Mutating a minibinder against a calcium-binding protein

The binder covered a mostly helical surface of a calcium-binding protein from Actinomycetes, where small and nonpolar side chains lay beside charged residues and loops. All structures and outcomes here were computed, and none came from measurement.

Target sequence: MQPLDLMTRKIDTCFGHLDVDGNGTIERDDLLGVGSRLVAQFGESPTSPKATAMAAGMVRFWDALCSAADVNGDGRLTPQEYRTGMTRAFVDDPTGFDRAFLPMAEALCGLLDTDGDGTVSRQEFAEFHKVMRTSVENADLAFSKLDTDGSGSLSVTELLAAMRDYYTNPDESADALGHWLFGRV

Starting binder, 71 residues: SPESIEAEIERLKTRYEEAKKAHIELLRQLKEAQAAGKGSEDLIVELSFEIFFAEYEMADALRRIAELRAQ

This is the structural model for those sequences.
């Protein structure tokens, strides 16, 4: 059996972040739960602009994902449906990320930038990965790869670029730092 | 004090259970709206925000309990 390509491994990793119970499917509620746990972890009020932006971004993302996967019924996605939707919405469609992923990505970056200074510390990055259930080893690896100047922080601009690259770039031969967003997948 | 910390943990457990009950009911309403199909889009969005809030309350309670136990 051939090993899965990088893009498939990246997508499957993110399915695993959402499938907390390991039951092999994800629903709208699983995504909203990740967002709400992030907002709580970073001490934001659930009615704050940051929390509202997170919820709105997740609703927009989920609707686009389900539409691309051609799933309308109970809103439940298998791993195969998730791969199809993620590929169609964000890899095959060059406008998909800006239209339906970017609002969620910007909300996340705004949440992680707790001081509003345009940077995300190693600790803030680690707290995000804790919610995503990334291993400590992979979270450390991810930060070390992305912190190319060794400053101990990541700019919001760099983090947004890494997210775009992770979710939209299928080229495993590219020397793209975004492939490391969740460490070694 | 240990008694004060334990009392706050019990208050947070109650908050968690209340949010969990609300969450269960909201998920039931979401499934009903999804089954109704076209014409339910605004309701599904509204329920999504309410579910987000209930899930926040559950997560925040658990986080605060963990912080208190680490003291």
């Amino acid at each position: 059996m051939q090993p899965l390509d990088l893009m498939t491994r990246k997508i499957d990793t993110c399915f695993g972040h959402l499938d907390v119970d390991g039951n092999g499917t994800i629903e709208r509620d699983d995504l909203l739960g990740v967002g709400s746990r992030l907002v709580a972890q970073f001490g934001e009020s659930p009615t704050s602009p940051k929390a509202t932006a997170m919820a709105a971004g997740m609703v927009r993302f989920w609707d686009a994902l389900c539409s691309a996967a051609d799933v309308n019924g109970d809103g439940r996605l298998t791993p195969q449906e998730y791969r199809t939707g993620m590929t169609r919405a964000f890899v095959d469609d060059p406008t998909g990320f800006d239209r339906a992923f970017l609002p969620m990505a910007e909300a996340l970056c705004g949440l992680l930038d707790t001081d509003g200074d345009g940077t995300v510390s190693r600790q803030e990055f680690a707290e995000f990965h804790k919610v995503m259930r990334t291993s400590v080893e992979n979270a450390d690896l991810a930060f070390s790869k992305l912190d190319t100047d060794g400053s101990g922080s990541l700019s919001v601009t760099e983090l947004l670029a890494a997210m775009r690259d992770y979710y939209t770039n299928p080229d495993e031969s590219a020397d793209a730092l975004g492939h490391w967003l969740f460490g070694r997948v | 004090s240990p008694e004060s910390i334990e009392a706050e943990i019990e208050r947070l457990k109650t908050r968690y259970e209340e949010a969990k009950k609300a969450h269960i009911e909201l998920l039931r309403q979401l499934k009903e709206a999804q089954a109704a199909g076209k014409g339910s889009e605004d309701l599904i969005v509204e329920l999504s925000f309410e579910i987000f809030f209930a899930e926040y309350e559950m997560a925040d309670a658990l986080r605060r309990i963990a912080e208190l136990r680490a003291q």

The binder's first helix lay near target Asp29 and Asp74. Its second helix laid Phe49, Ile51, Phe52, Phe53 and Tyr56 across the target between Leu32 and Ala56.

Design 1. Mutating His23 to Leu and Lys31 to Glu in the first helix, with Glu55 to Arg in the second, likely made the binder far looser than the start. No reliable complex emerged. Reversing the charge of Lys31 may have broken its salt bridge to target Glu27, although that mutation was not isolated.

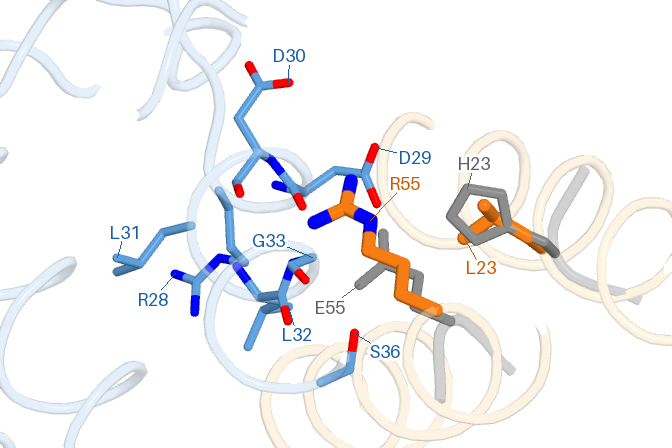
Glu55 to Arg and His23 to Leu overlaid on the earlier pose near target Asp29 and Gly33, with old side chains gray, new ones orange and target residues blue. Only one of the repeated predictions is pictured each time, with dashes for its possible hydrogen bonds; a bond that most other predictions lack is treated as absent in the text.

Design 2. The change was Arg63 to Lys, late in the second helix, and the predicted verdict was strongly destabilizing for binding. Arginine had hydrogen-bonded to the backbone of target Ala40 and rested against Gln41. The variant could not be placed with confidence, so keeping the positive charge was apparently insufficient in this sequence.

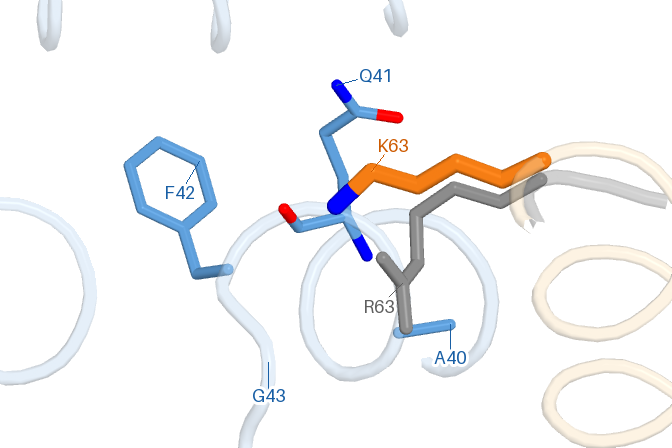
Arg63 to Lys overlaid on the earlier pose, beside target Ala40 and Gln41.

Design 3. Against the start, the His23 to Lys variant won on predicted affinity and became the current lead. Histidine had grazed target Asp29, and lysine made no lasting contact, leaving the gain without a direct explanation. Elsewhere, binder Phe52 gained a backbone hydrogen bond to target Ser36 but left Val39, and binder Glu55 lost its hydrogen bond to target Gly33.

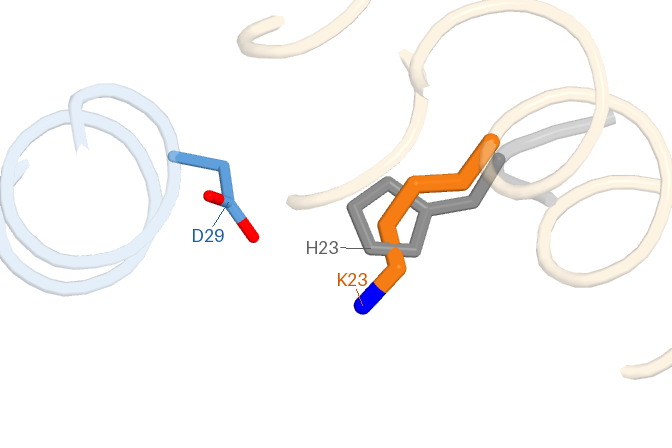
His23 to Lys beside target Asp29.

Design 4. For binding, Phe53 to Glu with Glu55 to Asp presumably made the binder inferior to the current lead. Glu53 only brushed target Pro46, where the ring had packed, while Asp55 kept a negative charge near target Asp29. Binder Leu30 also lost contact with target Arg28. Packing seemed to have been given up without relieving the repulsion.

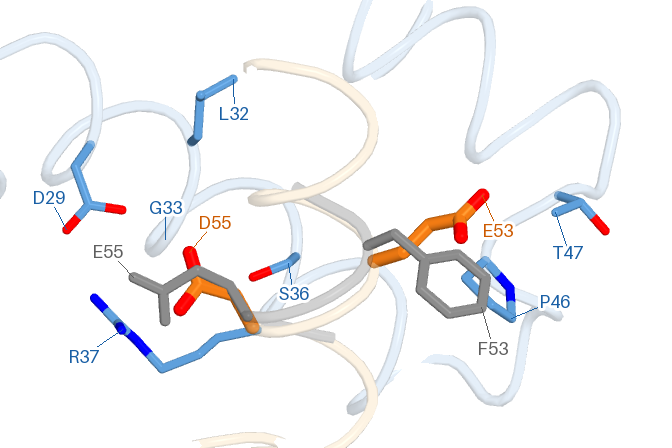
Glu55 to Asp and Phe53 to Glu, with target Asp29, Gly33 and Pro46.

Design 5. For Ile51 to Asn with Tyr56 to Asn, the computed call was greatly weakened binding relative to the current lead. The binder repositioned. Asn51 lost isoleucine's contacts with target Asp29 and Leu32, and Asn56 hydrogen-bonded to target Ser36 instead of covering Val39, Ala40 and Pro46. Small polar groups probably suited these largely nonpolar patches poorly.

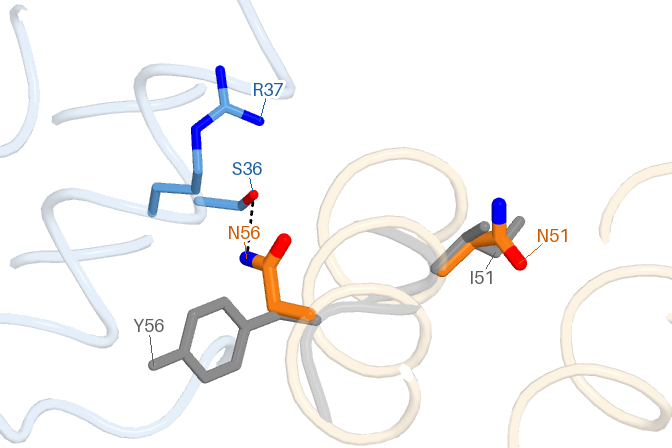
Tyr56 to Asn and Ile51 to Asn near target Ser36 and Arg37, with the old binder overlaid on the new pose.

Design 6. The variant with Tyr56 to Arg and Ala59 to Gln looked, in the model, like a far worse binder than the current lead. No dependable pose was found. Tyr56 had covered target Val39, Ala40 and Pro46, and Ala59 had sat against target Arg37, so either losing the ring or crowding at position 59 could have contributed.

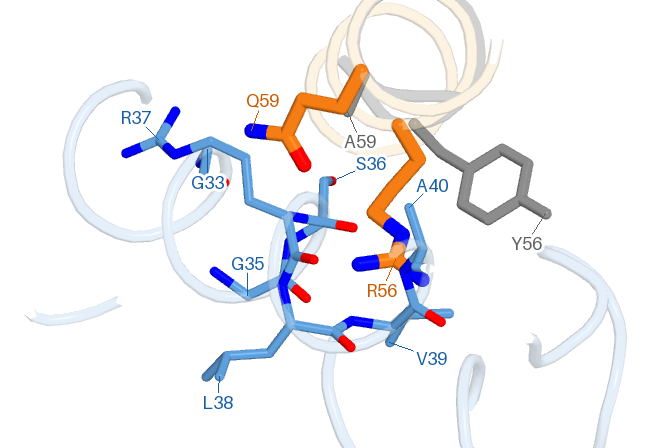
Tyr56 to Arg and Ala59 to Gln overlaid on the earlier pose, near target Arg37, Val39 and Ala40.

Design 7. Val45 to Tyr, Tyr56 to Trp and Arg63 to Lys, all in the second helix, were predicted to make the binder tighter than the current lead. Tyr45 packed against target Val59, which valine had hardly reached. Trp56 kept tyrosine's packing and its hydrogen bond to the backbone of target Glu44. Lys63 lay against target Ala40 and Gln41 without arginine's hydrogen bond, and binder Phe52 regained target Val39. The larger aromatics may have offset a lysine that had fared badly alone. All three were carried forward.

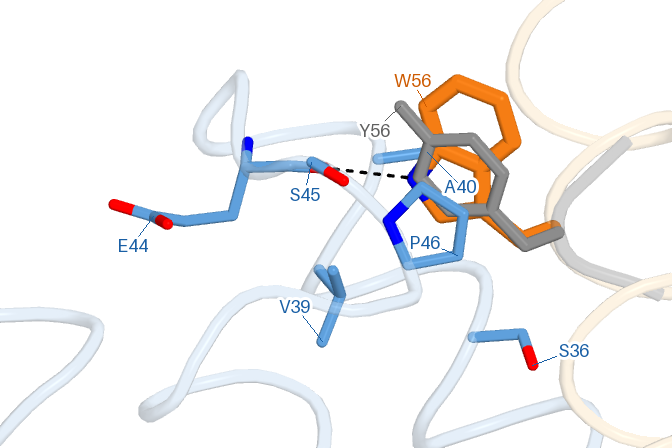
Tyr56 to Trp among target Val39, Ala40, Glu44 and Pro46.

Design 8. The changes were Phe53 to Glu and Glu55 to Gly, and the predicted verdict was stabilizing for binding, so both entered the current lead. Glu53 kept contact with target Pro46 but not Thr47. Gly55 merely skimmed target Ser36, but it removed the acid near target Asp29, which now formed a salt bridge with binder Lys23. Since Glu53 had also appeared in design 4, relief of repulsion was the likelier cause, though the backgrounds differed.

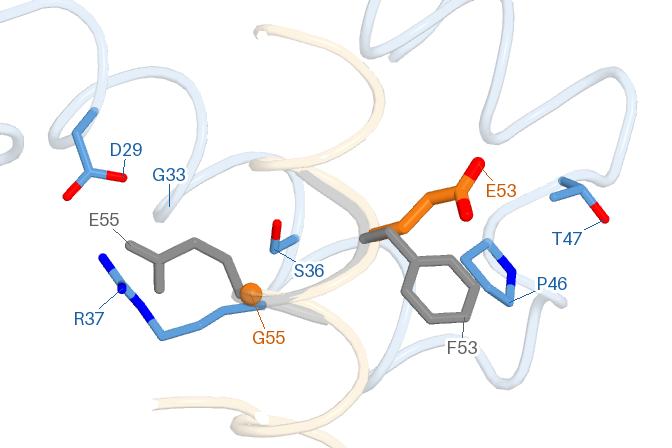
Glu55 to Gly and Phe53 to Glu, with target Asp29, Ser36 and Pro46.

Design 9. Against the current lead, the variant with Ser48 to Thr and Ala59 to Glu lost on predicted affinity. Ser48 had hydrogen-bonded to target Arg28, and Ala59 had touched target Arg37. In an altered pose, Thr48 met target Pro46 and Glu59 met target Ala56, without pairing with the arginine. Added bulk at either site may have disfavored the earlier fit.

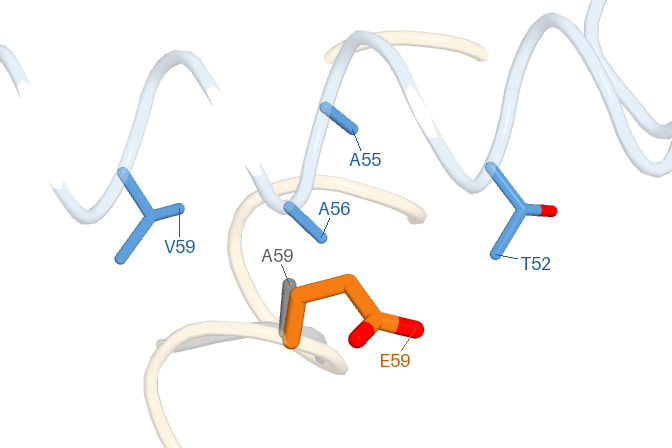
Ala59 to Glu near target Ala55 and Ala56, with the old binder overlaid on the new pose.

Design 10. Lys23 to Ile, Gln34 to Glu and Phe49 to Met were expected to leave binding far inferior to that of the current lead. The salt bridge to target Asp29 vanished, as did the contact of residue 34 with target Asp74, which a glutamate might repel. The binder shifted, putting Met49 on target Gly33 and Ser36, whereas Phe49 had covered target Thr52, Ala55 and Ala56.

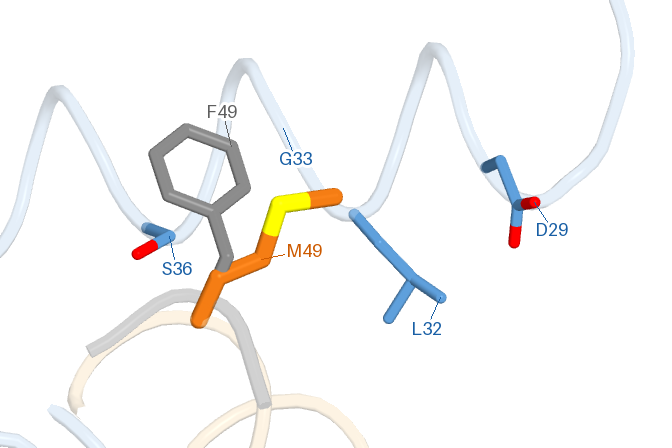
Phe49 to Met near target Gly33 and Ser36, with the old binder overlaid on the new pose.

Design 11. For Ile51 to Val with Phe52 to Lys, the computed call was severely weakened binding relative to the current lead. No trustworthy complex resulted. Ile51 had touched target Leu32, and Phe52 had nestled among target Gly35, Ser36, Val39, Ala51, Met54 and Ala55. Burying a charge in that uncharged hollow was probably costly, though the shorter valine may have contributed.

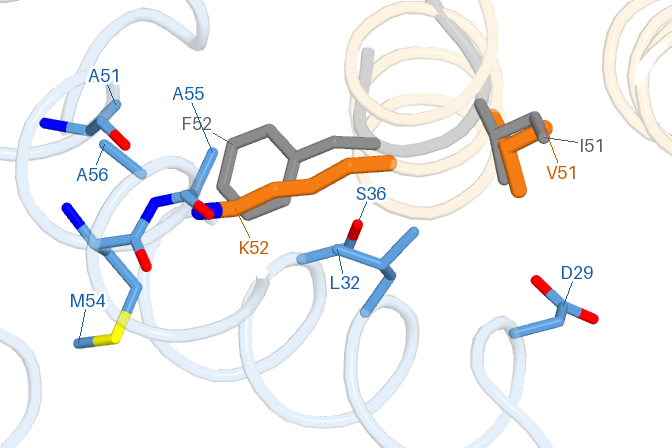
Phe52 to Lys and Ile51 to Val overlaid on the earlier pose, near target Leu32, Met54 and Ala55.

Design 12. The variant with Lys23 to Gln, Gln34 to Leu and Phe52 to Trp looked, as modelled, like a much worse binder than the current lead. In a different pose, Trp52 occupied the same hollow and also reached target Leu32 and Met58. However, Gln23 moved from target Asp29 to Thr47, and Leu34 lost target Asp74. Wider ring contacts apparently did not compensate for displacing the first helix.

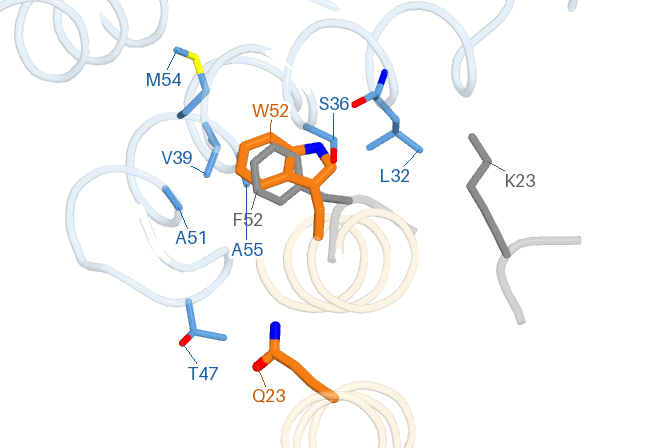
Phe52 to Trp and Lys23 to Gln, with target Leu32, Val39, Thr47 and Met54.

Design 13. Glu53 to Arg was predicted to make the binder neither tighter nor looser than the current lead, and was not kept. Glutamate had rested on target Pro46, while arginine only brushed Pro46 and Thr47. Tolerance of a charge reversal suggested that this position contributed little.

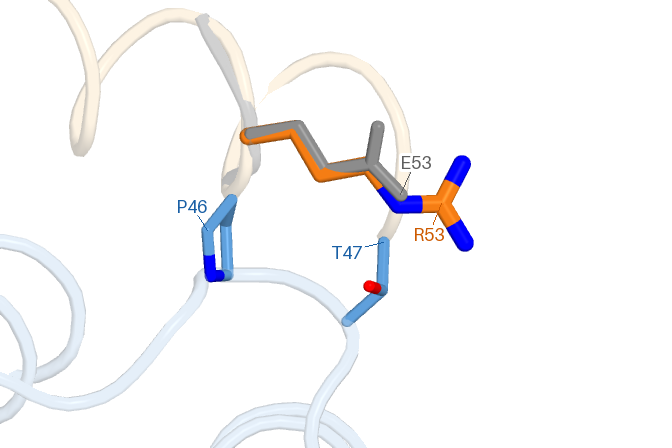
Glu53 to Arg beside target Pro46 and Thr47.

Design 14. The changes were Tyr45 to Trp and Phe52 to Val, and the predicted verdict against the current lead was strongly destabilizing for binding. The binder's placement became uncertain. Valine was probably too short to fill the hollow beside target Met54, although tryptophan might also have disturbed the contact with target Val59.

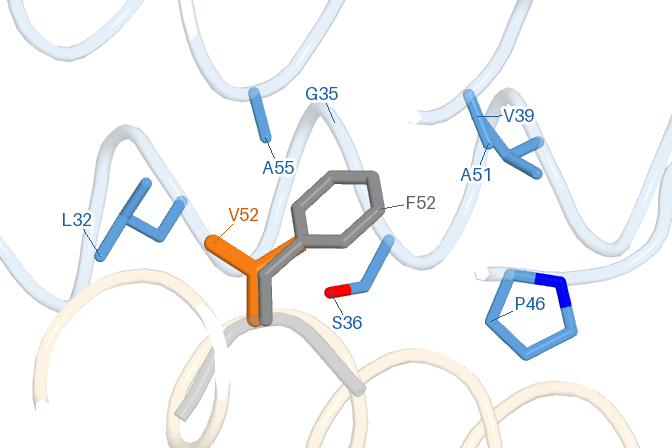
Phe52 to Val overlaid on the earlier pose, among target Gly35, Val39 and Ala55.

Design 15. Against the current lead, the variant with Phe49 to Tyr, Ala59 to Ile and Ala61 to Leu lost heavily on predicted affinity. The pose changed: Tyr49 moved to target Leu32, Gly33 and Ser36, while Ile59 left target Arg37 for Ala55 and Ala56. Residue 61 had no stable target contact before or after. The added hydroxyl or the bulk at 59 may have spoiled the close fit.

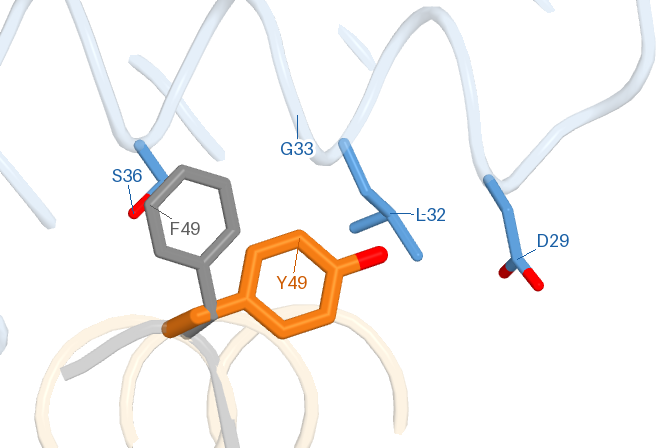
Phe49 to Tyr near target Leu32, Gly33 and Ser36, with the old binder overlaid on the new pose.

Design 16. Gln34 to Ser left expected binding on par with the current lead, and was not carried forward. Both side chains touched target Asp74, suggesting that this loop accepted neutral polar partners of either length.

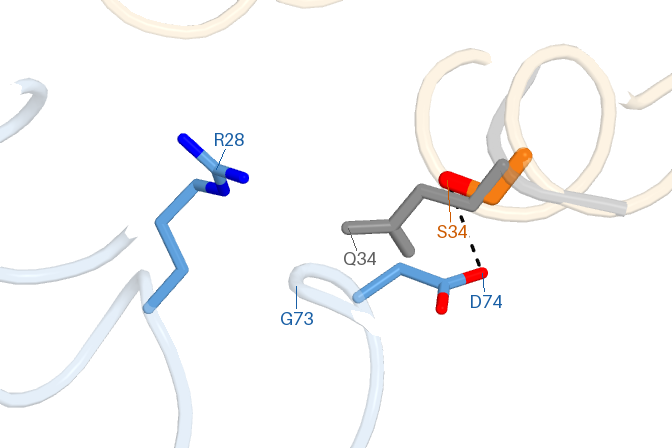
Gln34 to Ser near target Arg28, Gly73 and Asp74.

Design 8 was the best overall, with a confidently modelled interface and far better predicted binding than the start. It carried His23 to Lys, Val45 to Tyr, Phe53 to Glu, Glu55 to Gly, Tyr56 to Trp and Arg63 to Lys.

Final binder: SPESIEAEIERLKTRYEEAKKAKIELLRQLKEAQAAGKGSEDLIYELSFEIFEAGWEMADALKRIAELRAQ

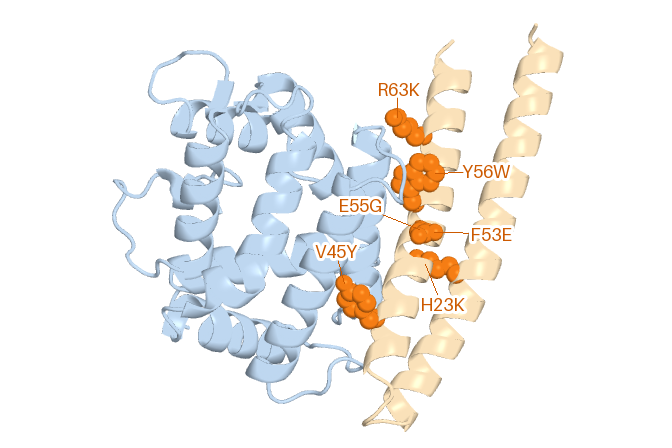
The final complex, with the target pale blue, the binder pale orange and side chains that differ from the start as orange spheres.

The predictions favored an aromatic, nonpolar face on the binder's second helix: Phe52 in the hollow by target Val39 and Met54, Trp56 over target Ala40 and Pro46, Phe49 on target Ala55 and Ala56, Ile51 on target Leu32, and Tyr45 reaching target Val59. Around it, they favored Lys23 paired with target Asp29, no competing acid at binder position 55, and small residues at 48 and 59. Binder position 53 accepted either charge, and 34 accepted glutamine or serine. Designs that put small or polar residues at 52 or 56, enlarged 59 or gave up the salt bridge were disfavored, although all carried several mutations, so individual roles remained inferences.